A nanobody against a DUF4920 domain-containing protein from Gemmatimonadota

Target, a DUF4920 domain-containing protein: MRSALIASMPSLLVAMSCATVGGLRTEPLDRGVARRYSAPFDSVMTVVPAAVVSAGLDLKESQCYGDSLCVVIGTEGMTVGPSGNMGSMARVVVEATGDATIIRVLSRRRMANQVAAKEDYSLEILSQIEARLGLPHL

Starting nanobody, numbered sequentially along the chain: EVQLVESGGGLVQAGGSLRLSCAASGSISSVFYAGWYRQAPGKQRVVVASIVSDSYTTYSNSVKGRFTISRDNAKNTVYLQMNSLKPEDTAVYYCWLEFSRYNNYWGQGTQVTVSS

Modelled complex:
């Protein structure tokens, strides 16, 4: 007579609640703050990397899928920003839609406990893009 | 007060080269962002080249490999080197310089005409 008690330990899946570059890359592409511009895809892509850098981010990735979709990821640099080795990230999705272009900006903290990092680059990046896509002044 | 002076435009045969300059005058900091834009007759003004900080350059597909944007911070001047020019490059070219988020300026434009 003896019951062996088999204690089943649940697998501990530690999900990171903060962003990594890999996690940000794989998030659904329809996430973030969206803006639609009456500008060609090519013109938008000419100013997007500069807008990411102007917002204080280092470009980490830029991947384009034909002439209709690009994904750009920027991160705070290790030697810049108030938090040093900790910082925020932004993903900019640029998508052609007919004769217009949609931009979606998703901002994430690199680590959830990083209180001092700038939390949201979305409006700053979009503001830079909008300024540089302004209509010609004559 | 800041004034931008564009120069270096003109008439050139297809396959030729021009260098555009955009010089800023006045009491200013270094150029932070610059863009070269062009406007062909009846078309909207479009960006063809941009540079931010000291090294991040981006080009439209129509000019990649033929045009090079650069800057000289000591002179507060931005350049567009235009090689292998085509008739399709005919436009008024404008520079846009940013010295800060709220301190930015358009040039008055310089004509570039590329004959076939």
């Amino acid at each position: 007579m003896r019951s062996a008690l088999i204690a089943s330990m649940p697998s501990l899946l530690v999900a990171m609640s903060c962003a990594t570059v890999g996690g940000l890359r794989t998030e659904p592409l329809d996430r973030g703050v969206a803006r639609r511009y009456s500008a060609p895809f090519d013109s938008v892509m000419t100013v997007v990397p500069a807008a990411v850098v102007s917002a204080g981010l280092d470009l980490k990735e830029s991947q384009c899928y034909g002439d209709s979709l690009c994904v750009v990821i920027g991160t705070e640099g290790m030697t810049v920003g108030p938090s040093g080795n900790m910082g925020s990230m932004a993903r900019v999705v640029v998508e052609a839609t007919g004769d217009a272009t949609i931009i979606r900006v998703l901002s994430r903290r690199r680590m959830a406990n990083q209180v001092a990092a700038k939390e949201d680059y979305s409006l700053e990046i979009l503001s830079q893009i909008e300024a540089r896509l302004g209509l010609p002044h004559l | 007060e800041v004034q931008l002076v564009e120069s270096g435009g003109g008439l050139v045969q297809a396959g030729g080269s021009l260098r555009l300059s955009c010089a800023a005058s006045g009491s200013i900091s270094s150029v932070f962002y610059a863009g070269w834009y062009r406007q062909a007759p009846g078309k909207q003004r479009v960006v063809v080249a941009s540079i931010v900080s000291d090294s991040y350059t981006t080009y439209s597909n129509s000019v990649k490999g033929r045009f090079t944007i650069s800057r000289d911070n000591a002179k507060n001047t931005v350049y567009l080197q235009m090689n292998s020019l085509k008739p399709e490059d005919t436009a008024v070219y404008y520079c846009w310089l940013e010295f800060s988020r709220y301190n930015n300026y358009w040039g008055q434009g310089t004509q570039v005409t590329v004959s076939s």

No measurements enter this review: every structure and every effect on binding was predicted.

The first step was Y33S in CDR1, and the variant was predicted to be a stronger binder than the starting design. Y33 had rested against target A50 and R132, whereas serine formed a hydrogen bond to R132. Binder W96 also settled against R132, and binder E98 and Y102 gained hydrogen bonds to target S54 and E124, though binder S50 lost one to the T46 backbone. The smaller side chain may have let CDR3 sit closer. This variant became the incumbent.

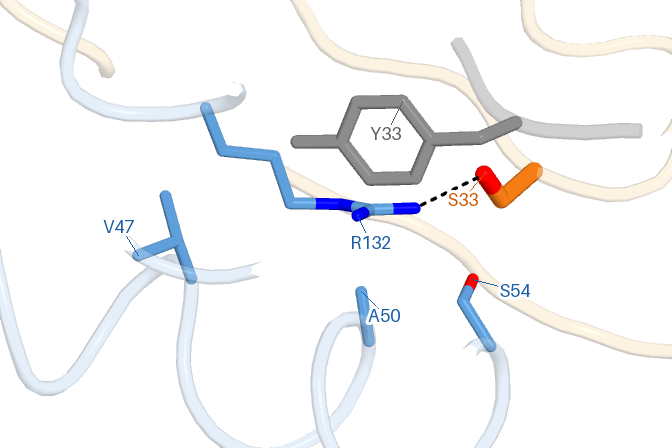
Y33S beside target V47, A50, S54 and R132, with the old side chain in gray, the new one in orange and target residues in blue. The close-ups each come from a single predicted structure, whose polar contacts are dashed; the text goes by what most predictions agree on, which may be fewer bonds.

The model suggested that S33I left affinity far lower than before. Serine's hydrogen bond to target R132 was given up, and no reliable complex emerged. Isoleucine has no hydroxyl and branches next to the backbone, a shape that may have fitted poorly here. S33 stayed.

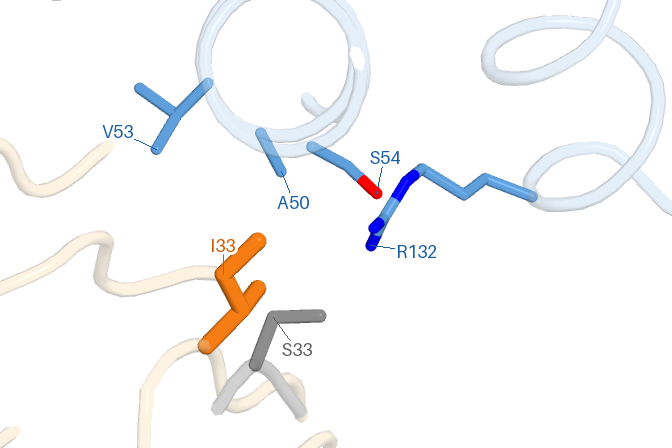
S33I with target A50, V53, S54 and R132.

For S33G/V52L/Y56S/Y102H, the predicted outcome against the incumbent was a large loss. All four original residues had touched the target: S33 at R132, V52 at A50 and V53, Y56 at L59, and Y102 at E124. The variant could not be placed with confidence, so the damage could not be assigned to any one substitution.

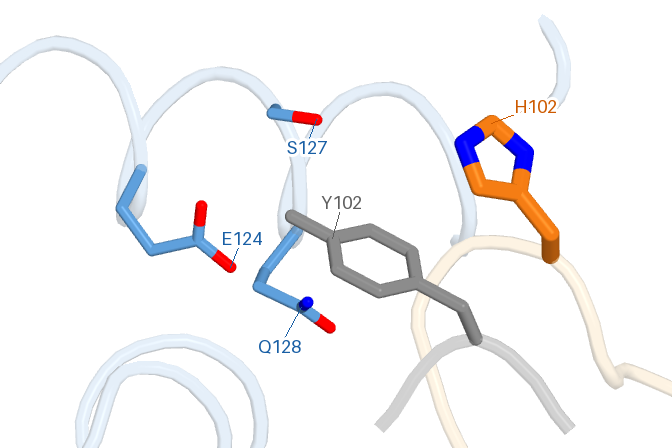
Y102H near target E124, S127 and Q128, with the variant laid onto the earlier design's pose.

Versus the incumbent, Y56L/W96Y was expected to be the stronger binder. In CDR2, Y56 had lain against target L59, and leucine reached both L59 and P49, a nonpolar patch plausibly suited to an aliphatic side chain. In CDR3, tyrosine kept the contact that tryptophan had made with R132. Neither substitution was tested alone, and both were carried forward.

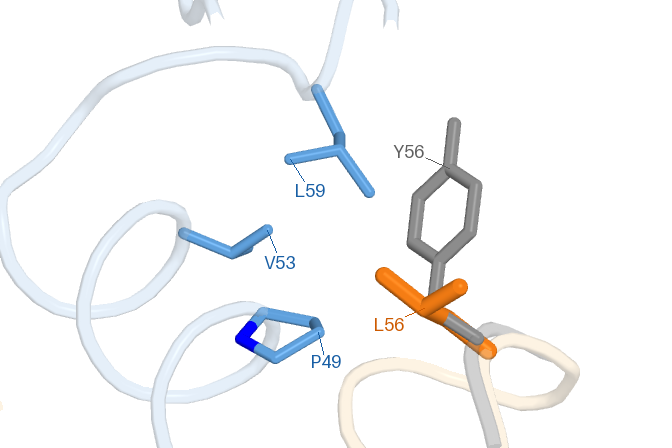
Y56L with target P49, V53 and L59.

E98T, in CDR3, lowered the modelled affinity. The glutamate had formed a salt bridge with target R132 and a hydrogen bond to S54, while the short, neutral threonine only grazed R132. Binder R101 also lost its salt bridge to target E124. A new backbone hydrogen bond from R101 to target Q128 and packing of Y102 on E124 apparently did not make up for the lost charge pairs, and E98 was retained.

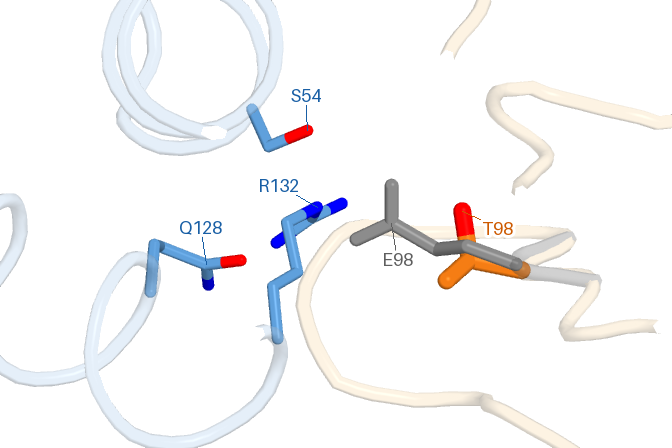
E98T with target S54, Q128 and R132.

With the incumbent as the point of comparison, F32I/T58W/Y59F/Y96E was computed to be a heavy loss. F32 had covered target V53 and S54, T58 had sat against T46 and P49, Y59 had brushed D42 and T46, and Y96 had lain on R132. No dependable binding mode remained. Tryptophan may have been too bulky for the space at 58, but the other substitutions could equally have been responsible.

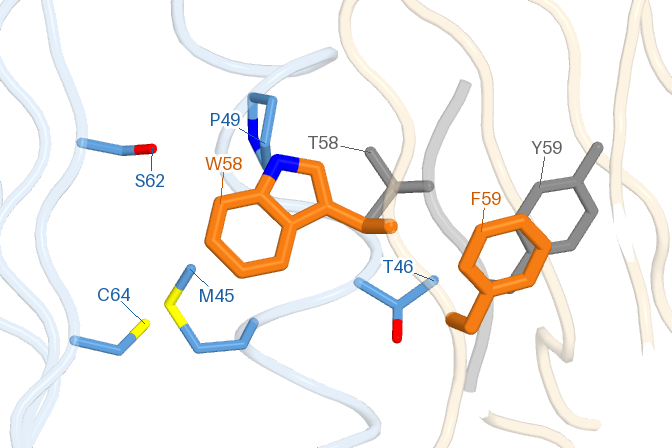
T58W and Y59F with target M45, T46, P49, S62 and C64.

The F32H variant was modelled as a weaker binder than the incumbent. Phenylalanine in CDR1 had contacted both V53 and S54 on the target helix, and histidine kept only S54. The smaller, more polar ring seemed to give up hydrophobic contact with the valine for nothing in return. It was not adopted at this step.

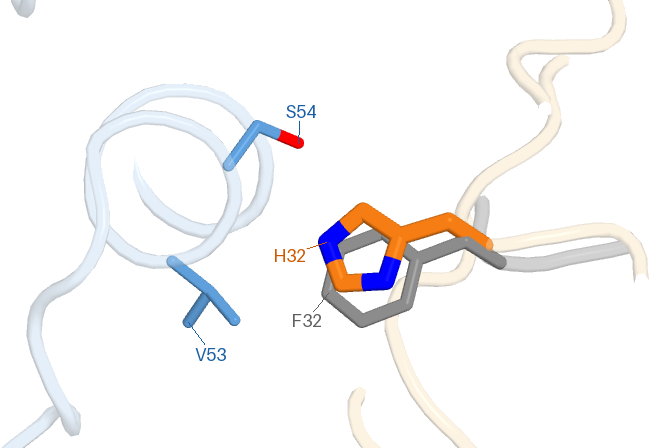
F32H with target V53 and S54.

The model put affinity far lower after F32S/V52F/L56N/Y96S and found no convincing pose. Nonpolar or aromatic side chains that had covered target V53 and S54 (F32), P49 and L59 (L56), and R132 (Y96) became small polar ones, while V52 grew where it already met A50 and V53. Lost packing and crowding were both plausible causes, and the incumbent stood.

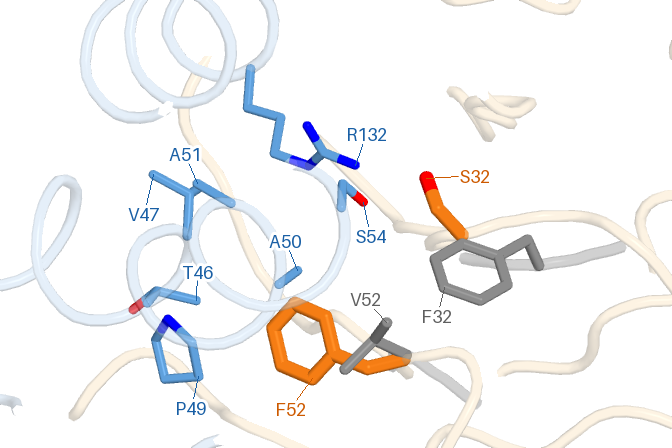
V52F and F32S near target T46, V47, P49, A50, A51, S54 and R132, with the variant laid onto the earlier design's pose.

The predicted binding outcome for S33F was a wash. Phenylalanine traded the hydrogen bond to target R132 for packing against A50 and R132. In the binder's framework, Q44 and V47 gained hydrogen bonds involving target S38 and S43, and V46 met P40. Against that, binder F32 left target V53, S50 stopped packing on T46, and N61 lost a hydrogen bond to D42. These shifts appeared to cancel, and the incumbent kept S33.

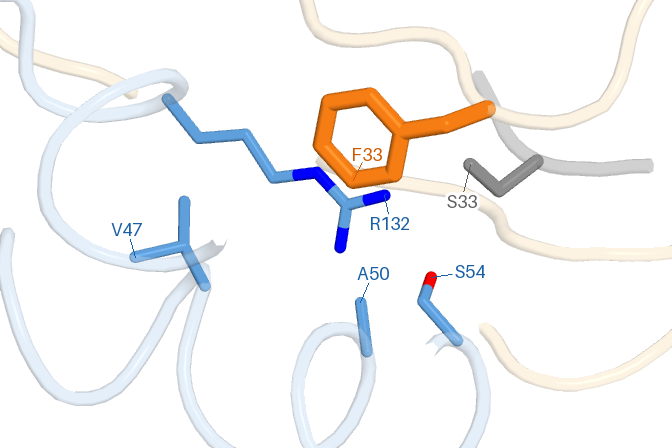
S33F with target V47, A50, S54 and R132.

Versus the incumbent, V31I/F32H/S33F/S53G was predicted to be the stronger binder. F33 again lay against target A50 and R132, and H32 now hydrogen-bonded to S54 as well as packing on it. The framework contacts with target S38 and P40 reappeared. Binder S50 exchanged its packing on T46 for a hydrogen bond to that residue's backbone, while hydrogen bonds from N61 to D42 and from E98 to S54 were lost. Neither I31 nor G53 held a steady contact, and their predecessors had offered little or none.

Alone, F32H had been a predicted loss and S33F neutral, so the gain seemed to depend on context. With F33 present, F32 had already left target V53, which may have made histidine less costly. Indirect effects of V31I or S53G were also possible. All four substitutions entered the incumbent.

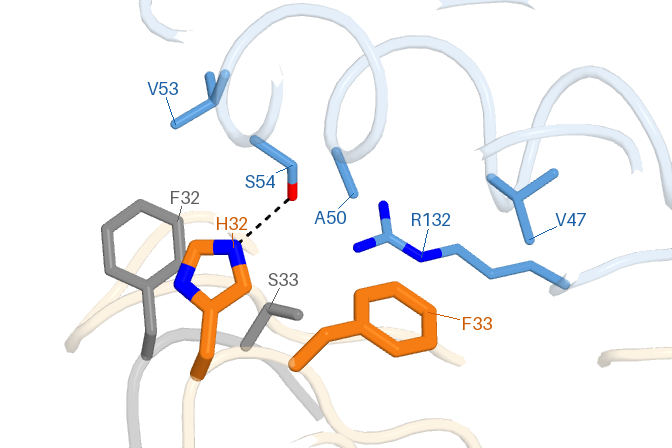
F32H and S33F with target V47, A50, V53, S54 and R132.

The model suggested that F33G left affinity much lower. Glycine had no side chain to replace the ring against target A50 and R132, and the contacts gained elsewhere in the previous step, at S38, P40 and the T46 backbone, vanished. The older contacts of binder S50, N61 and E98 returned but apparently could not compensate. Since serine had served at 33, the likely problem was having neither packing nor a hydrogen bond, perhaps along with a looser backbone. F33 stayed.

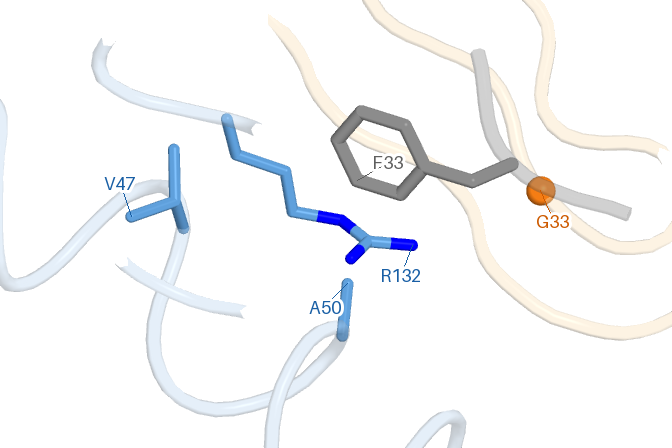
F33G with target V47, A50 and R132.

Y59W, in CDR2, came out as a predicted loss against the incumbent. Tyrosine and tryptophan both made only glancing contact with target T46, so the contacts did not explain the result. Y59 was kept.

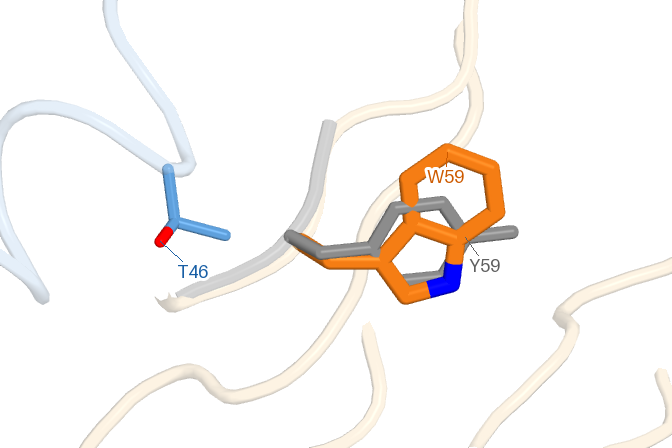
Y59W with target T46.

Compared with the incumbent, F33Y/V52W was predicted to bind more weakly. Y33 kept the contacts with target A50 and R132, and W52 added S54 to valine's A50 and V53. Binder H32, however, lost both its hydrogen bond and its packing on S54. The indole may have displaced it, although the added hydroxyl at 33 could also have mattered. The pair was dropped.

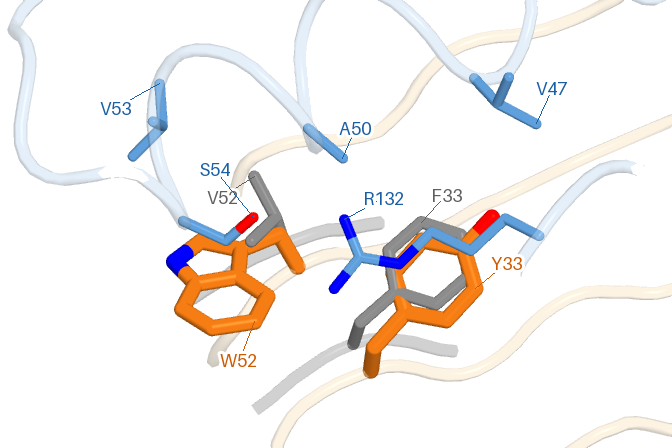
V52W and F33Y with target V47, A50, V53, S54 and R132.

F33W also left the computed affinity lower than before. Tryptophan still lay against target R132 but lost phenylalanine's contact with A50. The larger ring presumably could not sit against both helices at once, and F33 remained.

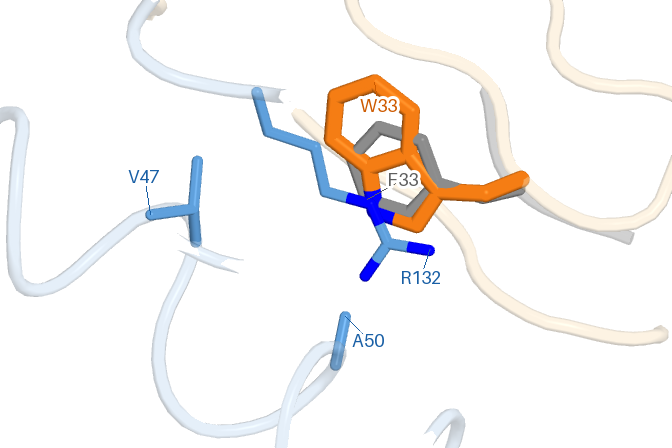
F33W with target V47, A50 and R132.

For F33H/Y96V/E98D/R101F, the expected outcome relative to the incumbent was a large loss, with no trustworthy complex. The substitutions altered three side chains around target R132: the ring at 33, the lightly touching Y96 and the salt-bridging E98. They also removed the positive charge paired with target E124. Disrupting both charge pairs would fit the E98T result, but no single cause was isolated.

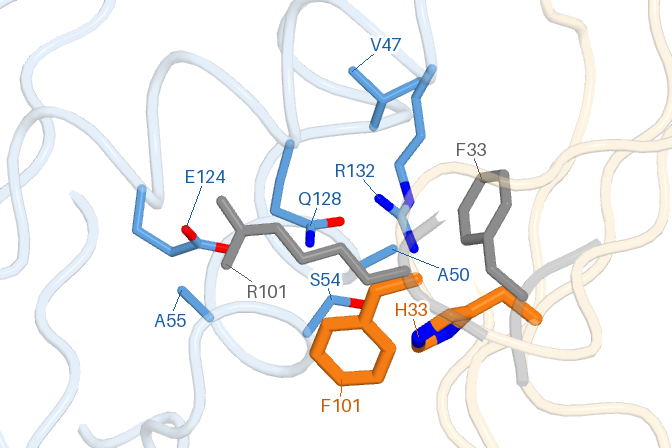
F33H and R101F with target V47, A50, S54, A55, E124, Q128 and R132.

Versus the incumbent, S50D in CDR2 was expected to be the weaker binder. Serine had hydrogen-bonded to the backbone of target T46, whereas aspartate merely pressed against that residue. A carboxylate cannot donate to a backbone carbonyl and is costly to bury, which may explain why a regained hydrogen bond from binder N61 to target D42 was not enough. S50 stayed.

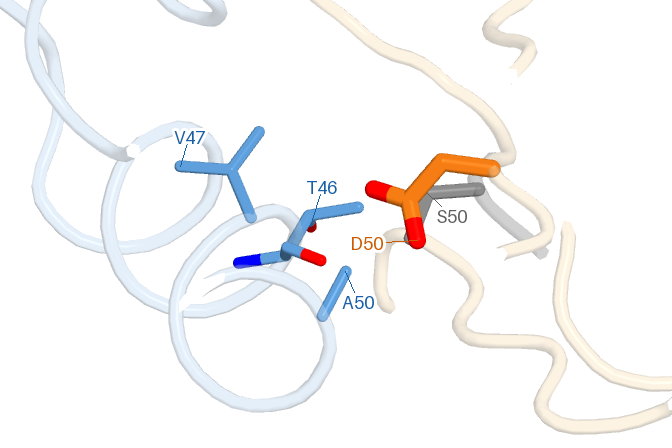
S50D with target T46, V47 and A50.

The model indicated far lower affinity for S50R/Y59R and gave no reliable arrangement of the two proteins. S50 had been bonded to the target T46 backbone, while Y59 had scarcely touched T46. A long, charged side chain at the close-fitting position 50 was a plausible cause, but position 59 had been sensitive too. Neither arginine was kept.

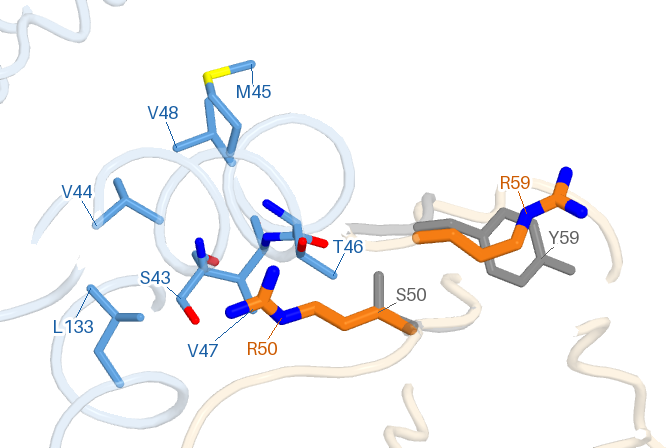
S50R and Y59R near target S43, V44, M45, T46, V47, V48 and L133, with the variant laid onto the earlier design's pose.

The predicted outcome for S50T against the incumbent was a wash. Threonine preserved the hydrogen bond to the target T46 backbone and added packing on T46, without evident benefit. Together with S50D, this suggested that a small, neutral side chain with a hydroxyl suited the position. The incumbent kept serine.

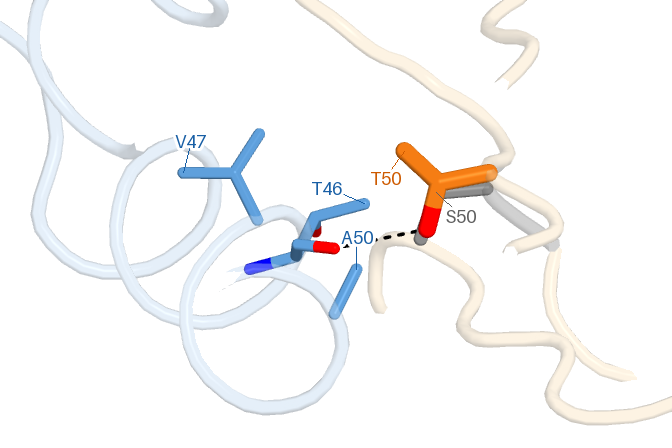
S50T with target T46, V47 and A50.

The best design overall was the one from the tenth step, carrying V31I/F32H/Y33F/S53G/Y56L/W96Y relative to the start. It was predicted to bind far better than the starting nanobody, with a confidently modelled interface.

Final sequence: EVQLVESGGGLVQAGGSLRLSCAASGSISSIHFAGWYRQAPGKQRVVVASIVGDSLTTYSNSVKGRFTISRDNAKNTVYLQMNSLKPEDTAVYYCYLEFSRYNNYWGQGTQVTVSS

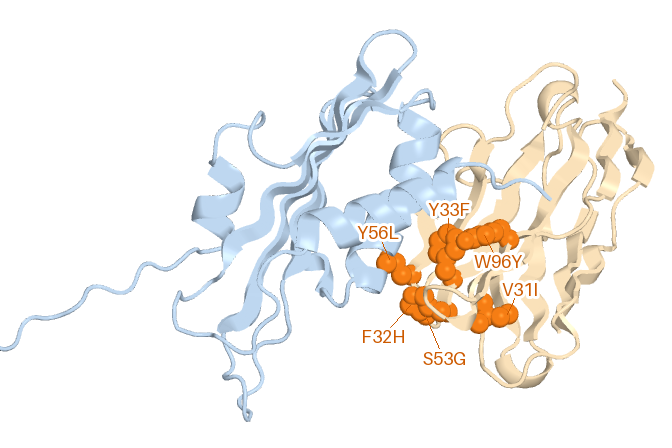
The whole final complex, with the target in pale blue, the binder in pale orange and side chains that differ from the start as orange spheres.

The predictions favored a binder that covered the target helix from D42 to S54 and paired charges with the helix bearing E124 and R132. Around target R132, they favored glutamate at binder position 98 and phenylalanine at 33, which also reached A50. Serine at 33 did about as well in the one direct comparison. Binder R101 paired with target E124, though it was never changed alone.

Along the first helix, the favored residues were serine or threonine at 50 for the T46 backbone, and compact V52, L56 and T58 over the patch formed by target T46, P49, A50, V53 and L59. Support for those three came only from contacts and combined substitutions. Histidine at 32 suited target S54 only in the company of I31, F33 and G53. The framework supplied much of the remaining interface and was never varied: Y37 at target R132, Q44 and V46 at S38 and P40, V47 and S60 around T46, N61 at D42, and Y94 at L138.

The predictions argued against glycine, isoleucine or tryptophan at 33, charge at 50, tryptophan at 59 and giving up the salt bridge at 98. Every variant with a larger residue at 52 also fared worse, though always alongside other substitutions.